# Side-chain substitutions in a minibinder for the ribosomal silencing factor RsfS

The surface that the binder covered on RsfS, a ribosomal silencing factor from Catonella, comprised the face of several β-strands, an adjoining helical stretch rich in aromatic side chains, and the surrounding loops. All structures and binding outcomes described here were calculated, and none was measured in an experiment.

Target sequence: MDNILDAVRITCKALDEHLANDIKVIDIGHLTTISEYFVIADAKNDNQMKALQEAVEESLGKAGINPERIEGNRSEHWILMDFGEFVVHIFSREDREFYNIERIWSDGKMLDVDMLIK

Starting binder, 67 residues: SRVMRVVELLEEAIRNGDSERAREVFEDNRDIIEAFYKKFPQFKEPYESGEVTPKWLAIAFIGDALQ

In the starting model, the binder's first helix lay along the target's Thr32–Ile34 loop, its fourth helix met Phe98, Tyr99 and Ile104, and its fifth crossed the strands toward Trp105. Each variant carried one substitution in the binder and was compared with the parent sequence, the best design at that point.

## 1. Q67V

The binder's C-terminal Gln67, which hydrogen-bonded to the backbone of target Arg103 and Ile104, was replaced by valine. Predicted binding was weaker, and the parent sequence was kept. Valine rested against target Asp107 instead. Its side chain cannot form hydrogen bonds, and the loss of those links probably explained the decline.

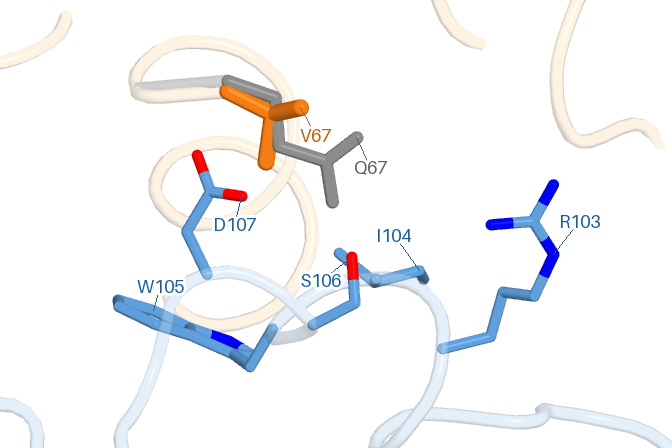
Q67V beside target Arg103 through Asp107, with the old side chain in gray, the new one in orange and target residues in blue. Throughout, dashed lines are the polar contacts of just the one model drawn; the description keeps to bonds found in a majority of the models.

## 2. E11Y

Glu11, in the binder's first helix, hydrogen-bonded to target Thr32 and touched Ile34. Exchanging it for tyrosine was expected to hurt badly, so the variant was discarded. Tyrosine kept both contacts, but binder Arg15 lost its packing against target Thr33, and binder Gln67 its bond to Arg103. The ring may have been too bulky for this loop, although the contacts did not explain so large an effect.

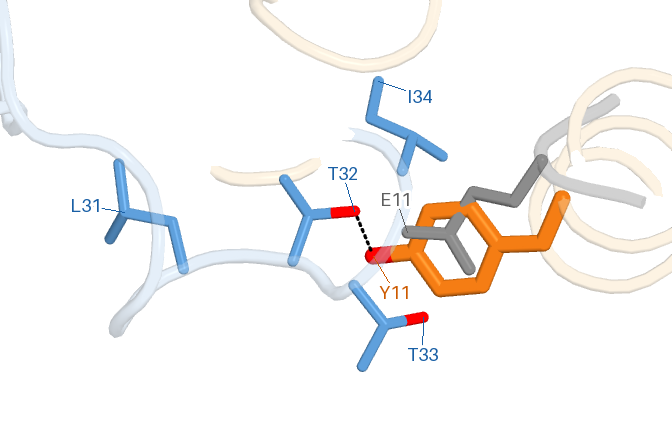
E11Y with target Leu31, Thr32, Thr33 and Ile34.

## 3. S19E

Ser19, in the binder's second helix, had no lasting contact with the target and was changed to glutamate. By the model, this variant was more likely to bind, and it became the parent sequence. Glu19 formed a salt bridge with target Arg69, which in the starting design lay near the like-charged binder Lys55. A longer, acidic side chain plausibly supplied a missing countercharge. Binder Phe43 also gained target Trp78, while several contacts with target Tyr99 lapsed.

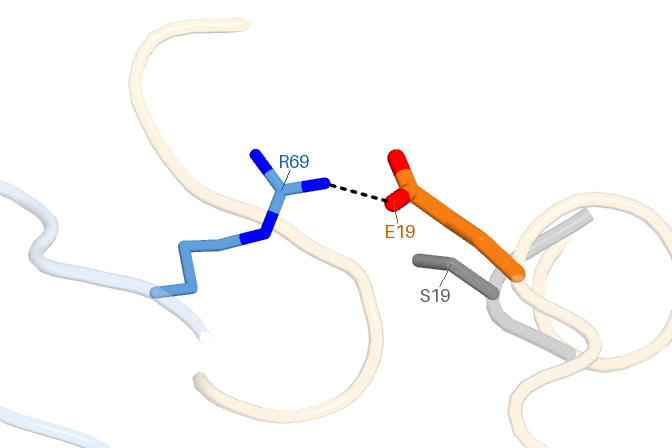
S19E and target Arg69, with the old binder superimposed on the new pose.

## 4. Q67W

Tryptophan replaced Gln67, which in the new parent sequence bonded to target Ser106 as well as the backbone of Arg103 and Ile104. Predicted binding fell sharply, and glutamine was retained. The indole only grazed target Ser106 and Asp107. Together with the valine result, this suggested that the position needed polar bonds for which neither a small nor a large hydrophobic group could compensate.

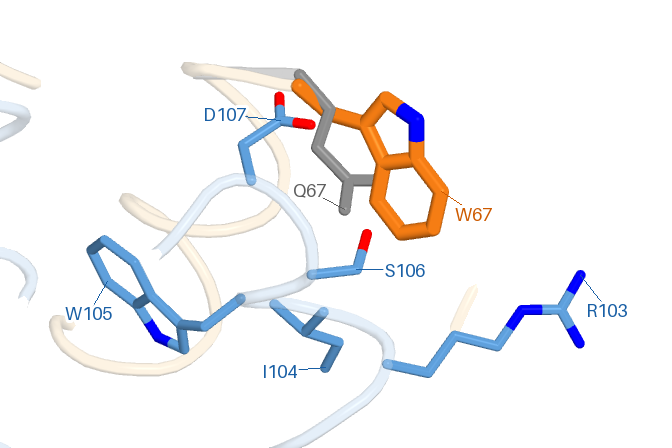
Q67W alongside target Arg103 through Asp107.

## 5. A60L

Ala60, in the binder's fifth helix, lay just within reach of target Ile101 and Ile104. Enlarging it to leucine was expected to hurt, and the change was dropped. Leucine contacted target Trp78 and Ile101, but binder Phe43, Trp56 and Ile59 lost touch with target Trp78, Leu80 and His89, respectively. The extra volume appeared to displace neighbours that were already well seated.

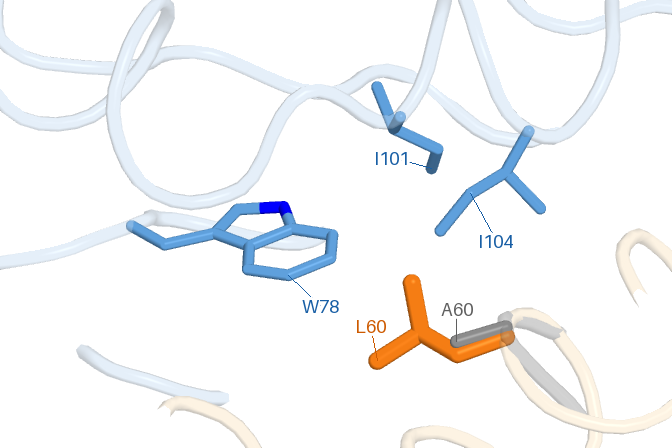
A60L among target Trp78, Ile101 and Ile104.

## 6. W56M

Methionine was substituted for Trp56, a fifth-helix residue lying against target Trp78, Leu80 and Tyr99. Predicted binding was stronger, and the variant, which also carried S19E, became the parent sequence. Met56 kept Trp78 and Leu80 and exchanged Tyr99 for Glu71. Binder Gln42 and Pro46 regained contacts with target Tyr99, and binder Glu51 met target His77, although binder Thr53 and Lys55 gave up some contacts. A slimmer, flexible hydrophobic chain may have fitted the strands while letting the fourth helix settle.

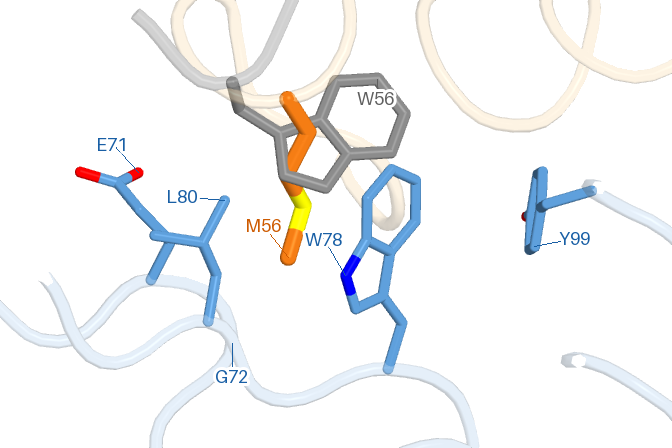
W56M with target Glu71, Gly72, Trp78, Leu80 and Tyr99.

## 7. P46W

Pro46, in the binder's fourth helix, sat against target Tyr99 and was changed to tryptophan. The model made this variant less likely to bind, so proline stayed. The indole reached target His77 and Phe98 as well as Tyr99, while binder Gln42, Phe43 and Glu51 each lost an interaction. As at position 60, added bulk seemed to disturb the surrounding fit.

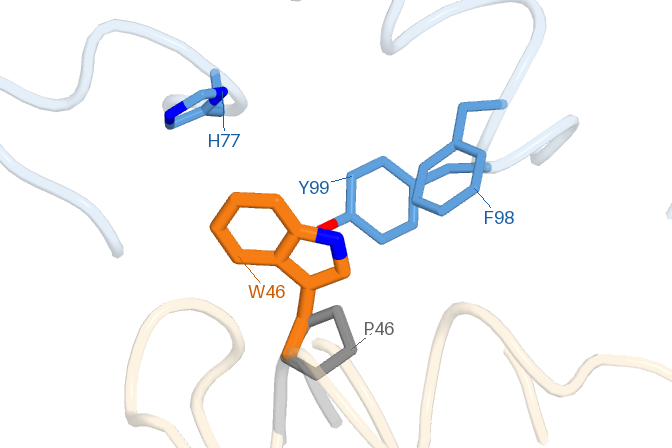
P46W near target His77, Phe98 and Tyr99.

## 8. I59V

Ile59, in the binder's fifth helix, contacted target Phe38, His89 and Trp105, and its backbone hydrogen-bonded to Trp105. Shortening it to valine left predicted binding about the same, and the parent sequence stood. Valine preserved the Phe38 contact and the backbone bond, which suggested that a smaller branched hydrophobe was sufficient.

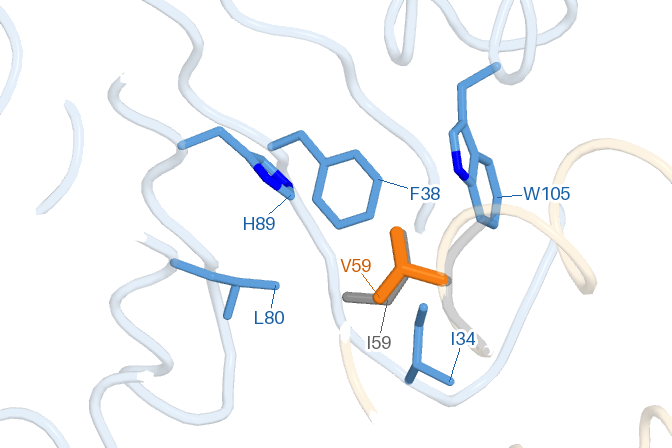
I59V with target Ile34, Phe38, Leu80, His89 and Trp105.

## 9. G63L

One helical turn further along, binder Gly63 made only glancing contact with target Ile104 and Trp105. With leucine in its place, predicted binding was much weaker, and the variant was rejected. Leucine pressed against target Phe38, Ile104 and Trp105, but binder Ile59 lost its His89 contact and its backbone bond to Trp105, and contacts at the binder's C-terminus shifted. Glycine's lack of a side chain probably allowed a close approach that leucine obstructed.

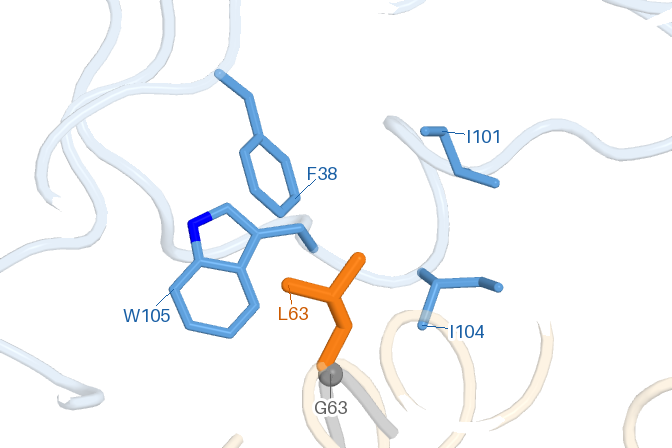
G63L facing target Phe38, Ile101, Ile104 and Trp105.

## 10. F43Y

A hydroxyl was added to Phe43, a fourth-helix residue nestled among target Trp78, Tyr99, Ile101 and Ile104. This was expected neither to help nor to hurt, and phenylalanine remained. Tyrosine kept these partners except Ile101 and bonded to the backbone of Tyr99, while binder Gln42 lost its own bond there. One hydrogen bond may simply have replaced another.

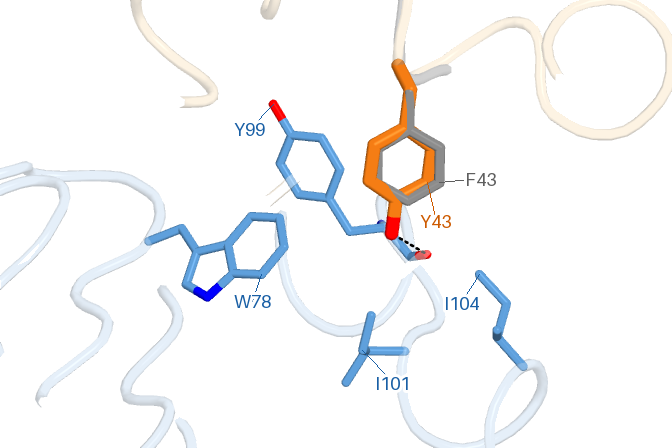
F43Y among target Trp78, Tyr99, Ile101 and Ile104.

## 11. T53R

Thr53, in the loop before the binder's fifth helix, touched and hydrogen-bonded to target Glu71. The arginine variant was about as likely to bind, by the model, and was not adopted. Arg53 lay against Glu71 without a hydrogen bond or salt bridge, so opposite charges in proximity apparently did not guarantee a useful pairing.

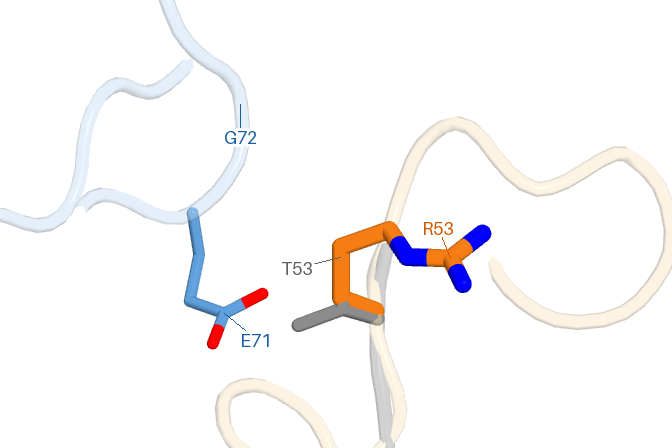
T53R beside target Glu71 and Gly72.

## 12. F40N

Asparagine replaced Phe40, a binder loop residue resting on target Ile104. Predicted binding hardly moved, and the parent sequence was unchanged. Asn40 scarcely reached Ile104, which implied that the ring had contributed little.

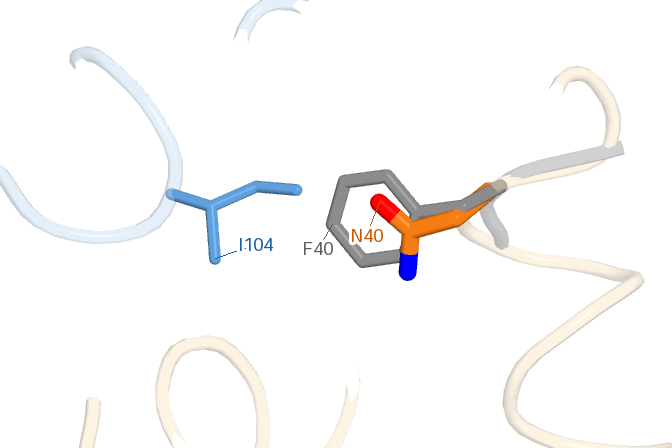
F40N next to target Ile104.

## 13. Q42I

Gln42, in the binder's fourth helix, lay against target Phe98 and Tyr99 and bonded to the backbone of both. Isoleucine here made no appreciable difference to predicted binding and was not carried forward. It maintained contact with both residues without the hydrogen bonds. Unlike those of Gln67, these bonds appeared replaceable by nonpolar packing.

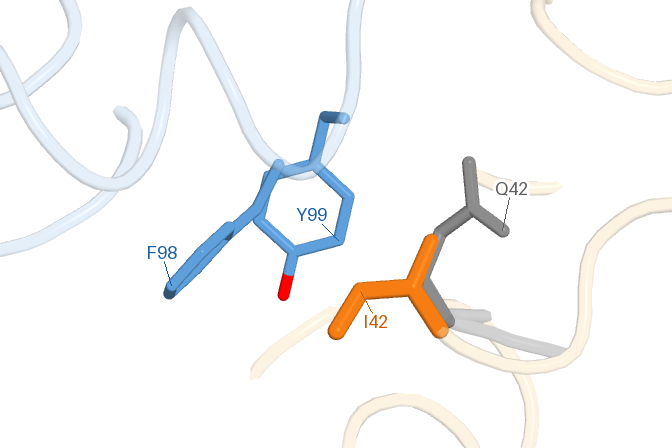
Q42I against target Phe98 and Tyr99.

## 14. F40K

Binder Phe40, with its contact to target Ile104, was next exchanged for lysine. The modelled likelihood of binding was similar, so the parent sequence stayed. Lysine still touched Ile104, presumably through its aliphatic stem, and the site evidently tolerated a positive charge.

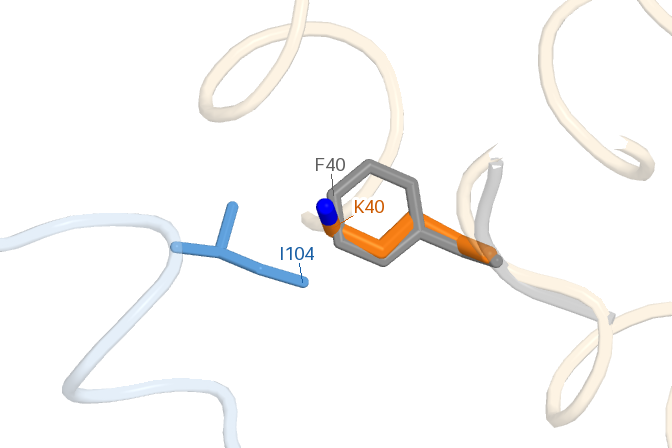
F40K next to target Ile104.

## 15. E51I

Glu51, in a binder loop, hydrogen-bonded to target Ser75 and leaned on His77. Its replacement by isoleucine was predicted to be neutral and was set aside. Ile51 retained only the His77 contact, suggesting that the bond to Ser75 added little.

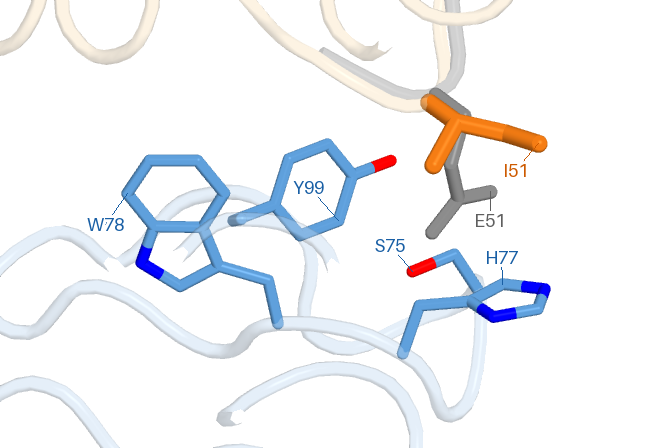
E51I with target Ser75, His77, Trp78 and Tyr99.

## 16. V52S

The adjacent binder residue, Val52, touched target Trp78 and Tyr99 and was changed to serine. Predicted binding was essentially level with the parent sequence, which was kept. Serine found no stable partner, and binder Glu51 also let go of target Ser75 and His77. This part of the binder's loop therefore seemed to bear little of the interaction.

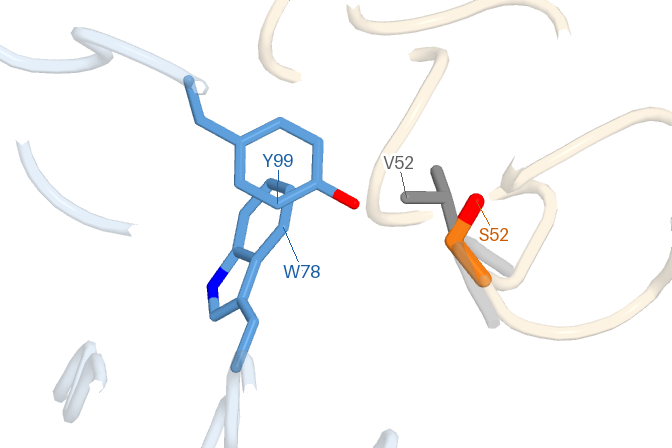
V52S near target Trp78 and Tyr99.

## 17. R15E

The charge was reversed at Arg15, a first-helix residue that touched and hydrogen-bonded to target Thr33. No clear gain or loss in binding was expected, and arginine remained. Glutamate made both interactions too, probably because a threonine hydroxyl can either donate or accept a hydrogen bond.

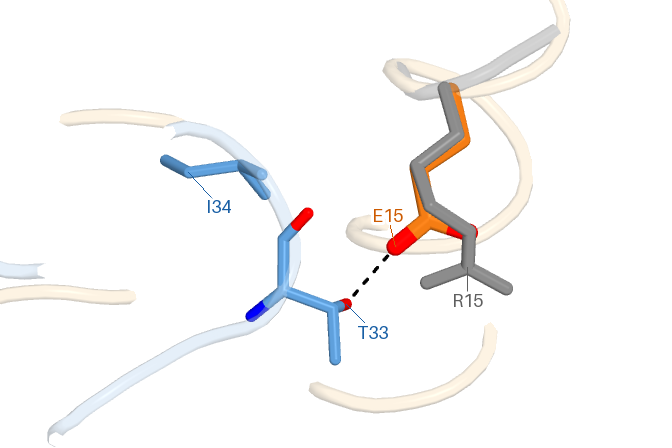
R15E beside target Thr33 and Ile34.

## 18. F40I

Isoleucine was placed at binder position 40, where phenylalanine contacted target Ile104. By the model, the variant was neither more nor less likely to bind, and it was not retained. The Ile104 contact persisted. With polar, charged and aliphatic replacements all behaving alike, the position appeared permissive.

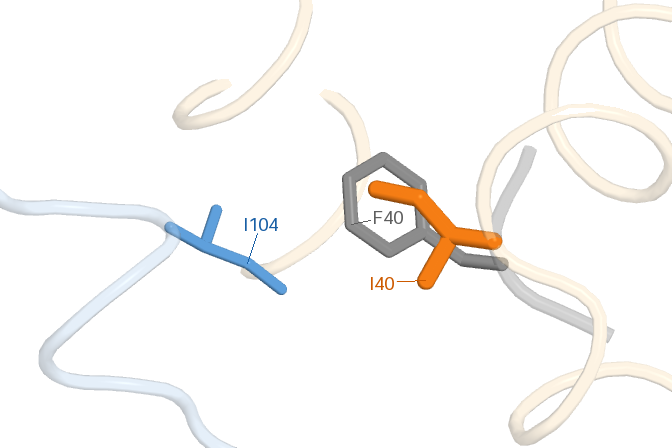
F40I next to target Ile104.

## 19. I62P

Ile62, within the binder's fifth helix, lay against target Trp105 and was replaced by proline. The substitution was expected to hurt severely and was discarded. Proline touched target Ile34 and Trp105, but binder Ile59 lost its packing with His89 and Trp105, and binder Lys55 its salt bridge to Glu71. Valine at position 59 had given up the same packing harmlessly, so the likelier cause was strain in the helix, since proline lacks the amide hydrogen that helical bonding requires.

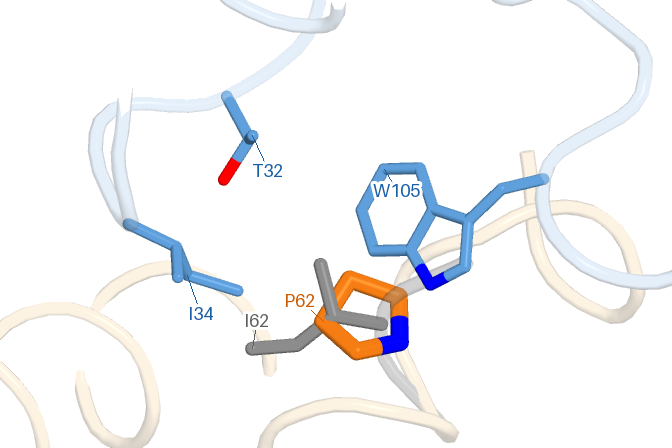
I62P with target Thr32, Ile34 and Trp105.

## The best design and the preferences of the target

The best design was S19E+W56M. Its predicted binding was far stronger than that of the starting binder, and its interface was modelled with confidence.

Final sequence: SRVMRVVELLEEAIRNGDEERAREVFEDNRDIIEAFYKKFPQFKEPYESGEVTPKMLAIAFIGDALQ

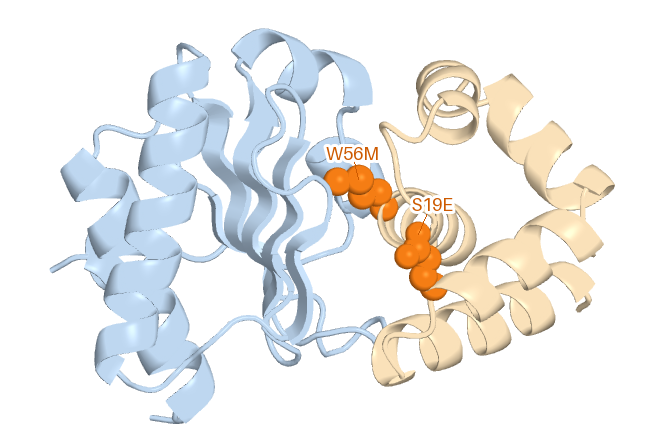
The final complex, with the target in pale blue, the binder in pale orange and the side chains that differ from the start as orange spheres.

The predictions favored a closely fitted hydrophobic centre, with binder Phe43, Met56, Ile59, Ile62 and Leu66 covering target Phe38, Trp78, Leu80, Ile101, Ile104 and Trp105. Methionine was preferred to tryptophan at position 56, while position 43 accepted either aromatic tested and position 59 either isoleucine or valine. Around this centre, they favored glutamate at 19 to pair with target Arg69, glutamine at 67 to bond with the Arg103–Ile104 backbone, and glutamate over tyrosine at 11 beside Thr32. Binder positions 15, 40, 42, 51, 52 and 53 tolerated the changes tried without a predicted gain.

The substitutions to avoid, according to the predictions, were bulky side chains in place of Pro46, Ala60 and especially Gly63, hydrophobic replacements for Gln67, and proline within the fifth helix. On this surface, the model favored side chains sized to the available space over larger ones that made more contacts.